A tyrosine on a helix, flanked by leucine side chains and lying near a β-strand, marks the site this antibody Fv is modelled against. The target is a bacterial HicB-like antitoxin domain-containing protein from a toxin-antitoxin system, possibly just one domain of it.

Target sequence: MAAKKIATQRYNIIYRPEPEGGFTVLVPSLPGCITWGKTLPEAKKMAIEAIRLYIETLQEAGEAAPQDAEVLASSVDVPVVSNKNNRKPALSHA

Starting Fv: VH: EVQLQESGPGLVKPGGSLSLSCAASGFDFGHYGMSWVRQTPERGLEWVAYISHHGRESYAPSTVKGRFTVSRDNAKNTLYLQMNSLTSEDTAVYYCAASALGLPSGFEYWGQGTLVTVSS VL: DIQMTQSPASLSASVGDRVTITCRASENVRVWLAWYQQKPGKSPKLLVYNARRLAEGVPSRFSGSGSGTDFSLTISSLQPEDFATYYCQHYNTFPYTFGSGTKLEIK

Here is the predicted structure of the unmutated complex.
């Protein structure tokens, strides 16, 4: 057997917990590659399989596969004006 | 065994509104992205709405954006389309259609279609 | 928006013929292209997805090929039940768009 060249490529994924249970996995660099799993390990497994097939499908047709970039993820809290459901403001300790 | 059944036909005056529904069975509805596609003999097939499997993302073409709202209720296995500000250009047969998760895959399942007529 | 141009608009052929229908995208859609068959009074039926993969239950006489902007659907040995209108459709980016169709008539 001549070994096929296996190159490990990194793809960033985003897990989204669903209200009905389980996790949707989004792959921002691969549009349309969306998977789901009941648990985080299952969701990751499904994503790996879908990403691999996505890339292989492009390669079979001679199309360039998207490559992922290094990303940094963060969260910000943004104050917004509340409408109709205004609540009594919490007293500040500072 | 897979079934997608759109609500019955509608007749609406220009400027009016109509709601469509699509009842699904025979597959795991909550794991499919859903679309509405309309058709006329003159213009052929036109995609008009998509909603993700759990309803968090939706998209529509500019021809209907702001007028059509797609939604879904996974507990009832039902897809909805709210159509507002209708014109004669919106007269068509409307299909619901399902796409599997994973890779992009086109529309694997289609309903039988329902006629919407916008006429004075 | 990506425009999908199908040719020919109509086609007549005999049982047993090999027929090819083409579809051209105005922009690169890579492999994210499907072919549908629609018979009068019926909804479309998925034949081919991702340019070349047969949908479940589709006879092996159907095949898809191409990538990028140029795609084709081939029926290797035409059968009487294959008269229909055929549509291509891309799903590379929103909005998704369809070709105008190719009507295949059987002699």

The effects on binding described here come from computed structures, and neither structures nor effects are measured. HC and LC denote the antibody's heavy and light chains, each numbered sequentially. Every step is compared with the baseline, the best design up to that point.

## Step 1: LC W32D

LC W32D is predicted to impair binding severely. The CDR-L1 tryptophan rests against target Y54 and L58, whereas the aspartate variant cannot be placed on the target with confidence. A small, charged side chain is probably a poor substitute for a broad ring on this hydrophobic helix face.

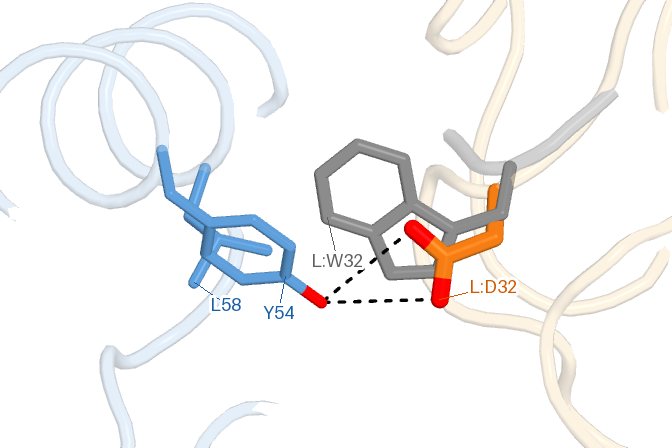
LC W32D beside target Y54 and L58, with the old side chain gray, the new one orange and target residues blue. Here and below, any dashes link polar atoms that lie close in one sampled model; the description keeps to bonds found in a majority of the models.

## Step 2: HC L103P

HC L103P is predicted to improve binding. Proline keeps the leucine's CDR-H3 contacts with target A50, L53 and Y54, and HC L101 now also reaches target T35. The ring may steady the loop while still offering a nonpolar surface. This design becomes the baseline.

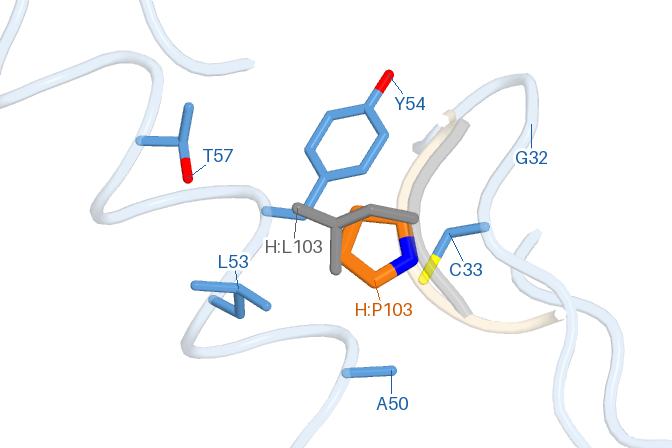
HC L103P with target A50, L53 and Y54.

## Step 3: HC L101P

Predicted binding is impaired by HC L101P. Leucine lies against target strand residues I34 and T35, while proline only grazes I34. This CDR-H3 position seems to need a side chain with more reach, so leucine stays.

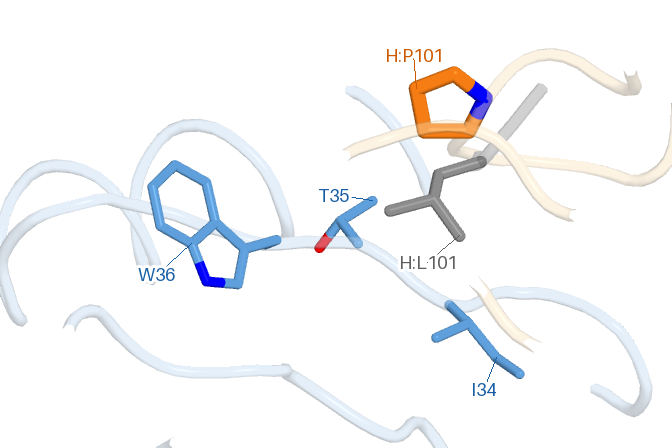
HC L101P near target I34, T35 and W36.

## Step 4: LC V31F

The swap LC V31F is predicted to impair binding. Phenylalanine keeps valine's contacts with target T57 and L58 and extends to A61 and E63. However, LC R30 and LC W32 both lose their packing on target L58, and R30 trades packing on E63 for a salt bridge. The ring may crowd its CDR-L1 neighbours, a cost that new heavy-chain contacts with target W36 and E20 apparently do not repay. Valine stays.

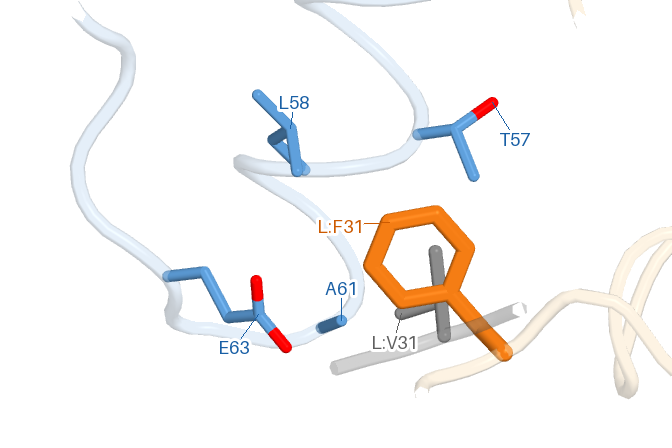
LC V31F with target T57, L58, A61 and E63.

## Step 5: HC H31M

HC H31M leaves predicted binding about the same. Histidine and methionine both lie against target W36, suggesting that this CDR-H1 contact does not require a ring. The baseline is unchanged.

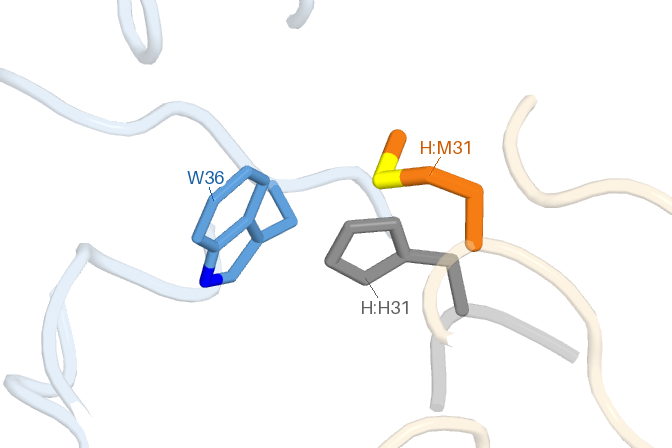
HC H31M beside target W36.

## Step 6: HC H54S

With HC H54S, binding is predicted to improve. The CDR-H2 histidine leans on target E18 and T24; serine gives up that packing and hydrogen-bonds to target R16. LC R52 also picks up target A61. A small polar group may fit this charged patch more easily, and the swap is carried forward.

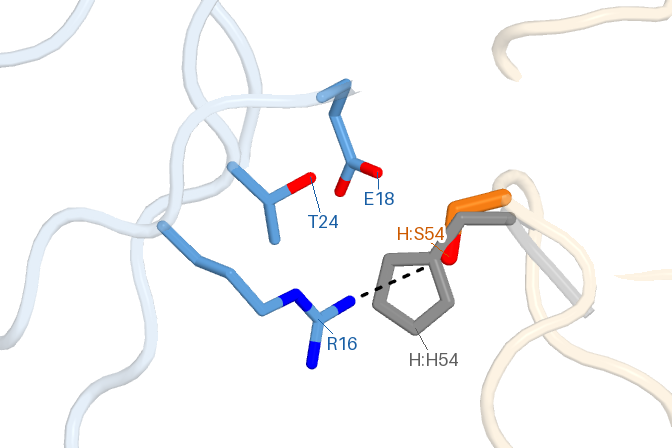
HC H54S among target R16, E18 and T24.

## Step 7: HC G33R and LC R30I

Together, HC G33R and LC R30I are predicted to improve binding. Where glycine makes no steady contact, the CDR-H1 arginine hydrogen-bonds to the backbone of target G32. The CDR-L1 isoleucine still touches target E63 but loses the old arginine's contact with L58.

The HC S54 bond to target R16 also disappears, as does the packing of LC V31 on target T57 and LC W32 on target L58. The new backbone bond may outweigh these losses, but neither swap can be credited alone. Both enter the baseline.

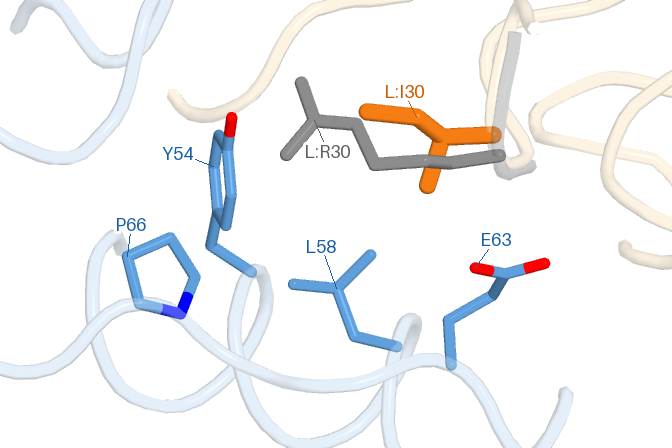
LC R30I near target Y54, L58, E63 and P66.

## Step 8: HC A100S

No appreciable change in binding is predicted for HC A100S. Neither side chain at this CDR-H3 position steadily touches the target. The bond from HC S54 to target R16 returns without a clear benefit, so it may not be what explains step 6. Alanine stays.

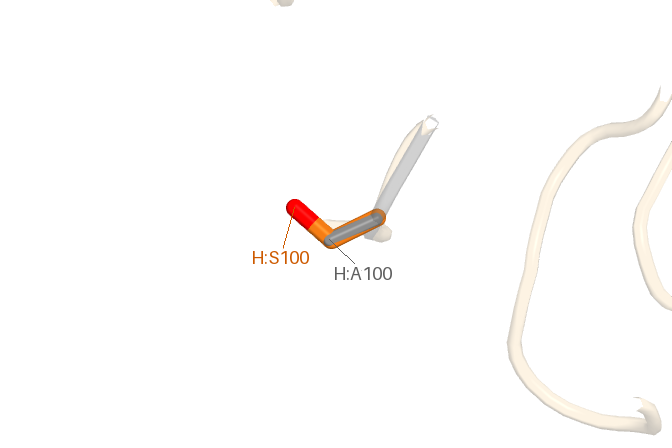
HC A100S, with no target residue close enough to be drawn.

## Step 9: HC G102V

HC G102V is predicted to impair binding greatly. The CDR-H3 glycine forms a backbone-to-backbone hydrogen bond with target I34. Valine loses it and presses against target T35 and A50, while HC P103 comes off target A50 and Y54 and HC P104 off target G32. A side chain here probably pushes the loop out of its seat, so glycine stays.

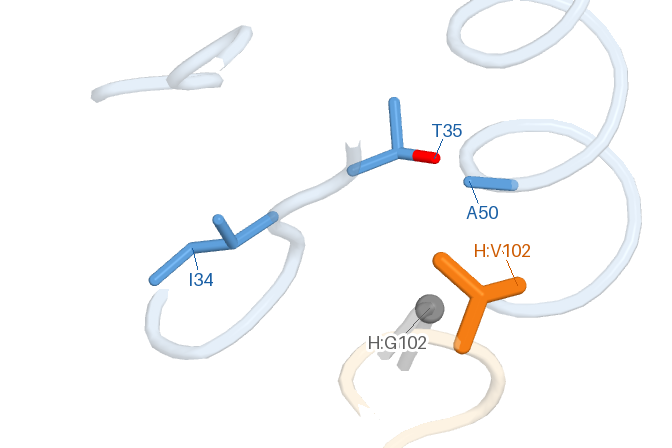
HC G102V with target I34, T35 and A50.

## Step 10: HC Y50I

Predicted binding holds about level with HC Y50I. This CDR-H2 position has no steady target contact as either tyrosine or isoleucine, and the swap is not kept.

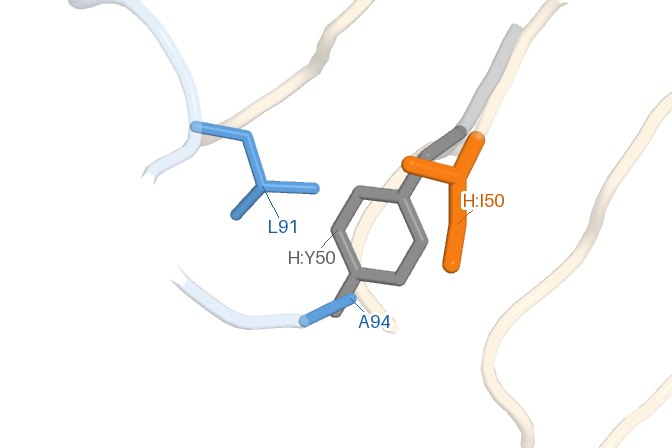
HC Y50I with target L91 and A94.

## Step 11: HC H31L and HC R56D

The pair HC H31L and HC R56D makes little difference to predicted binding. Leucine retains the contact with target W36. The CDR-H2 arginine packs against the like-charged target R16, but also hydrogen-bonds to the target P17 backbone and forms a salt bridge with target E18. Aspartate replaces these with a salt bridge to R16, and HC E57 loses its own bridge to that residue. The gains and losses may cancel; neither swap is kept.

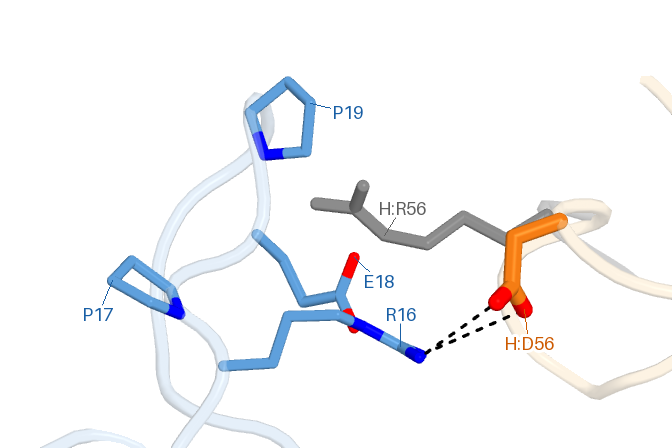
HC R56D near target R16, P17, E18 and P19.

## Step 12: HC P103F and LC T93Y

Combining HC P103F with LC T93Y is predicted to impair binding sharply. Phenylalanine touches target L53 and Y54 but loses proline's contact with A50. LC position 93, in CDR-L3, has no steady target contact before or after. A bulkier, less constrained CDR-H3 is the likelier cause, though the pairing leaves that unproven. The baseline stands.

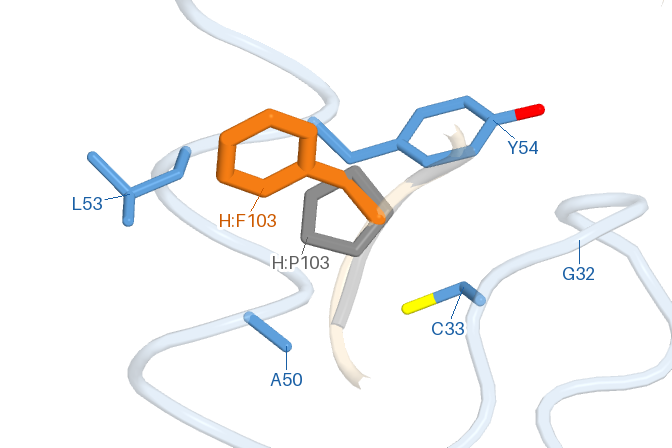
HC P103F with target A50, L53 and Y54.

## Step 13: LC N92R

LC N92R is predicted to leave binding essentially unchanged. Like the asparagine, the longer, charged arginine finds no steady target partner from CDR-L3, and it is not carried forward.

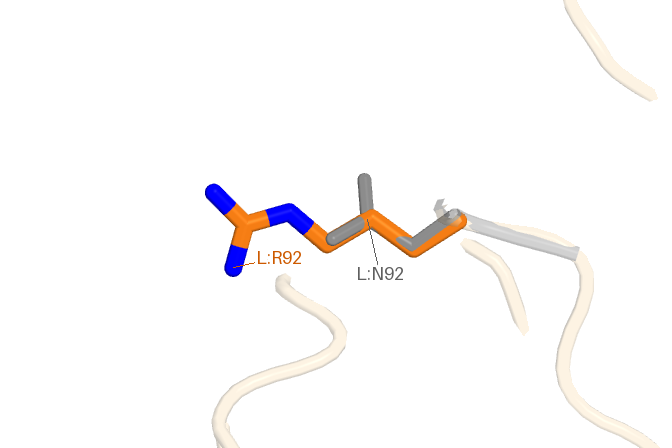
LC N92R, with no target residue near enough to show.

## Step 14: LC R52K

After LC R52K, predicted binding is much as before. The CDR-L2 arginine hydrogen-bonds to the backbone of target E60 and touches A61; lysine instead lies against E60 and forms a salt bridge with it. Either long, basic side chain appears to suit this acidic end of the helix. Arginine stays.

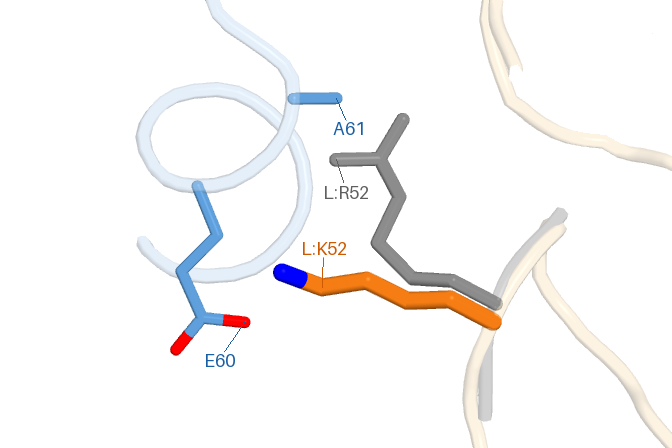
LC R52K beside target E60 and A61.

## Step 15: HC Y50W

HC Y50W has a roughly neutral predicted effect. Even the larger ring makes no steady target contact, consistent with step 10, and tyrosine remains.

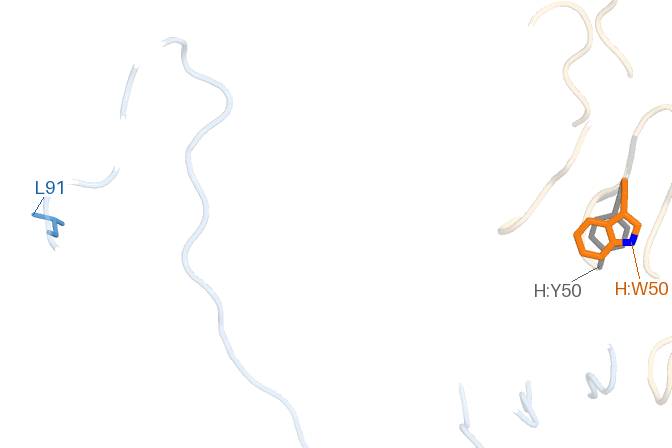
HC Y50W with target L91.

## Step 16: HC G102W

A large impairment of binding is predicted for HC G102W. Tryptophan reaches target C33, A50, L53 and Y54, but the backbone bond to I34 is gone. HC P103 and HC P104 lose the same contacts as in step 9. The new packing seems to come at the expense of the loop's own fit, and glycine stays.

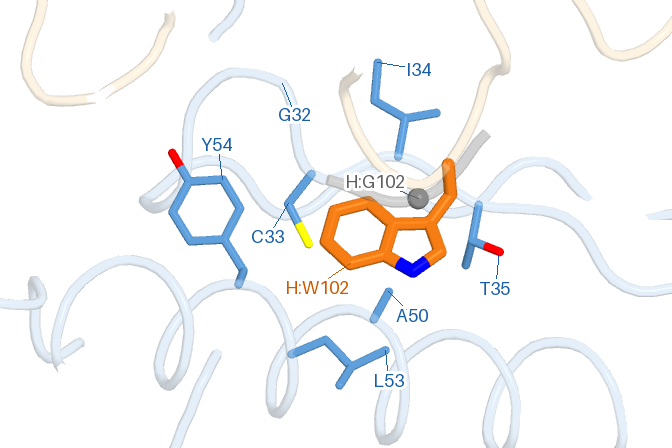
HC G102W among target C33, I34, A50, L53 and Y54.

## Step 17: HC R56E and LC W32M

HC R56E with LC W32M is predicted to impair binding heavily. Glutamate forms a salt bridge with target R16, but gives up arginine's bonds to P17 and E18 and places a negative charge near E18. Methionine still touches target Y54, though without tryptophan's flat ring. Steps 1 and 11 make the lost tryptophan a plausible cause, but charge repulsion may contribute too. Neither swap is kept.

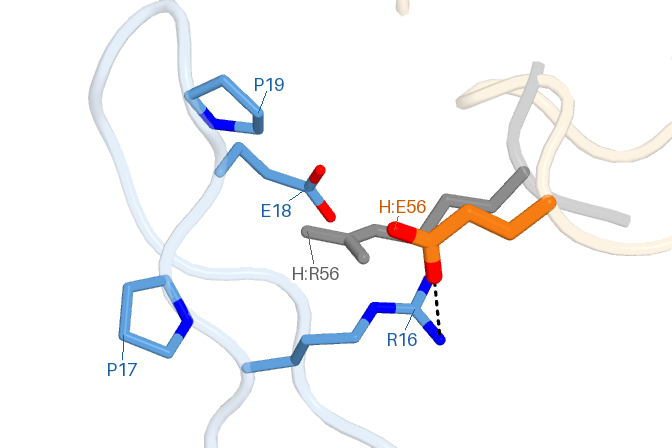
HC R56E near target R16, P17, E18 and P19.

## What the target wants

The best design is the baseline from step 7, carrying HC G33R, HC H54S, HC L103P and LC R30I. It is predicted to bind far better than the starting Fv, with a modelled interface of moderate confidence.

Final Fv: VH: EVQLQESGPGLVKPGGSLSLSCAASGFDFGHYRMSWVRQTPERGLEWVAYISHSGRESYAPSTVKGRFTVSRDNAKNTLYLQMNSLTSEDTAVYYCAASALGPPSGFEYWGQGTLVTVSS VL: DIQMTQSPASLSASVGDRVTITCRASENVIVWLAWYQQKPGKSPKLLVYNARRLAEGVPSRFSGSGSGTDFSLTISSLQPEDFATYYCQHYNTFPYTFGSGTKLEIK

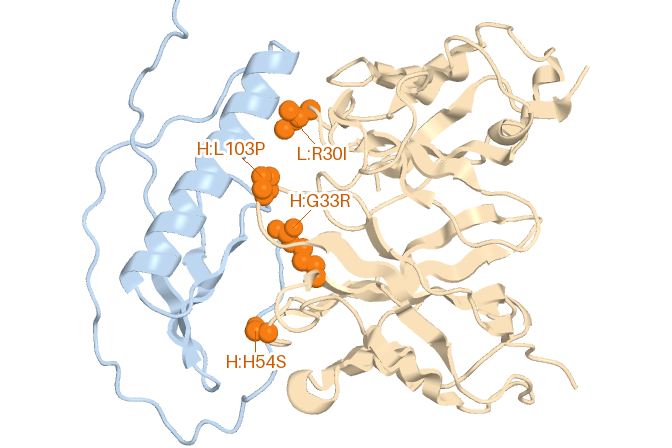
The whole final complex, with the target pale blue, the binder pale orange and side chains that differ from the start as orange spheres.

The predictions favor a compact CDR-H3 fitted between the target's strand and helix: HC L101 on target I34 and T35, HC G102 bonded to the I34 backbone, HC P103 on target A50, L53 and Y54, and HC P104 on target G32 and Y54. They also favor tryptophan at LC 32 against target Y54, with valine rather than a bulky ring at LC 31.

Around that core, the favored design has a small serine at HC 54 and the jointly introduced HC R33 and LC I30, which meet the target G32 backbone and E63 respectively. Basic LC R52 and R53 face target E60, while HC R56 and E57 complement target E18 and R16. HC 31 tolerates several side chains against target W36, and the swaps at HC 50, HC 100 and LC 92 offer no clear predicted gain.

The predictions argue against a side chain at HC 102, proline at HC 101, aspartate at LC 32 and, less certainly, a large aromatic at HC 103. On this target, extra packing appears to be a poor trade when it displaces neighbours that already fit.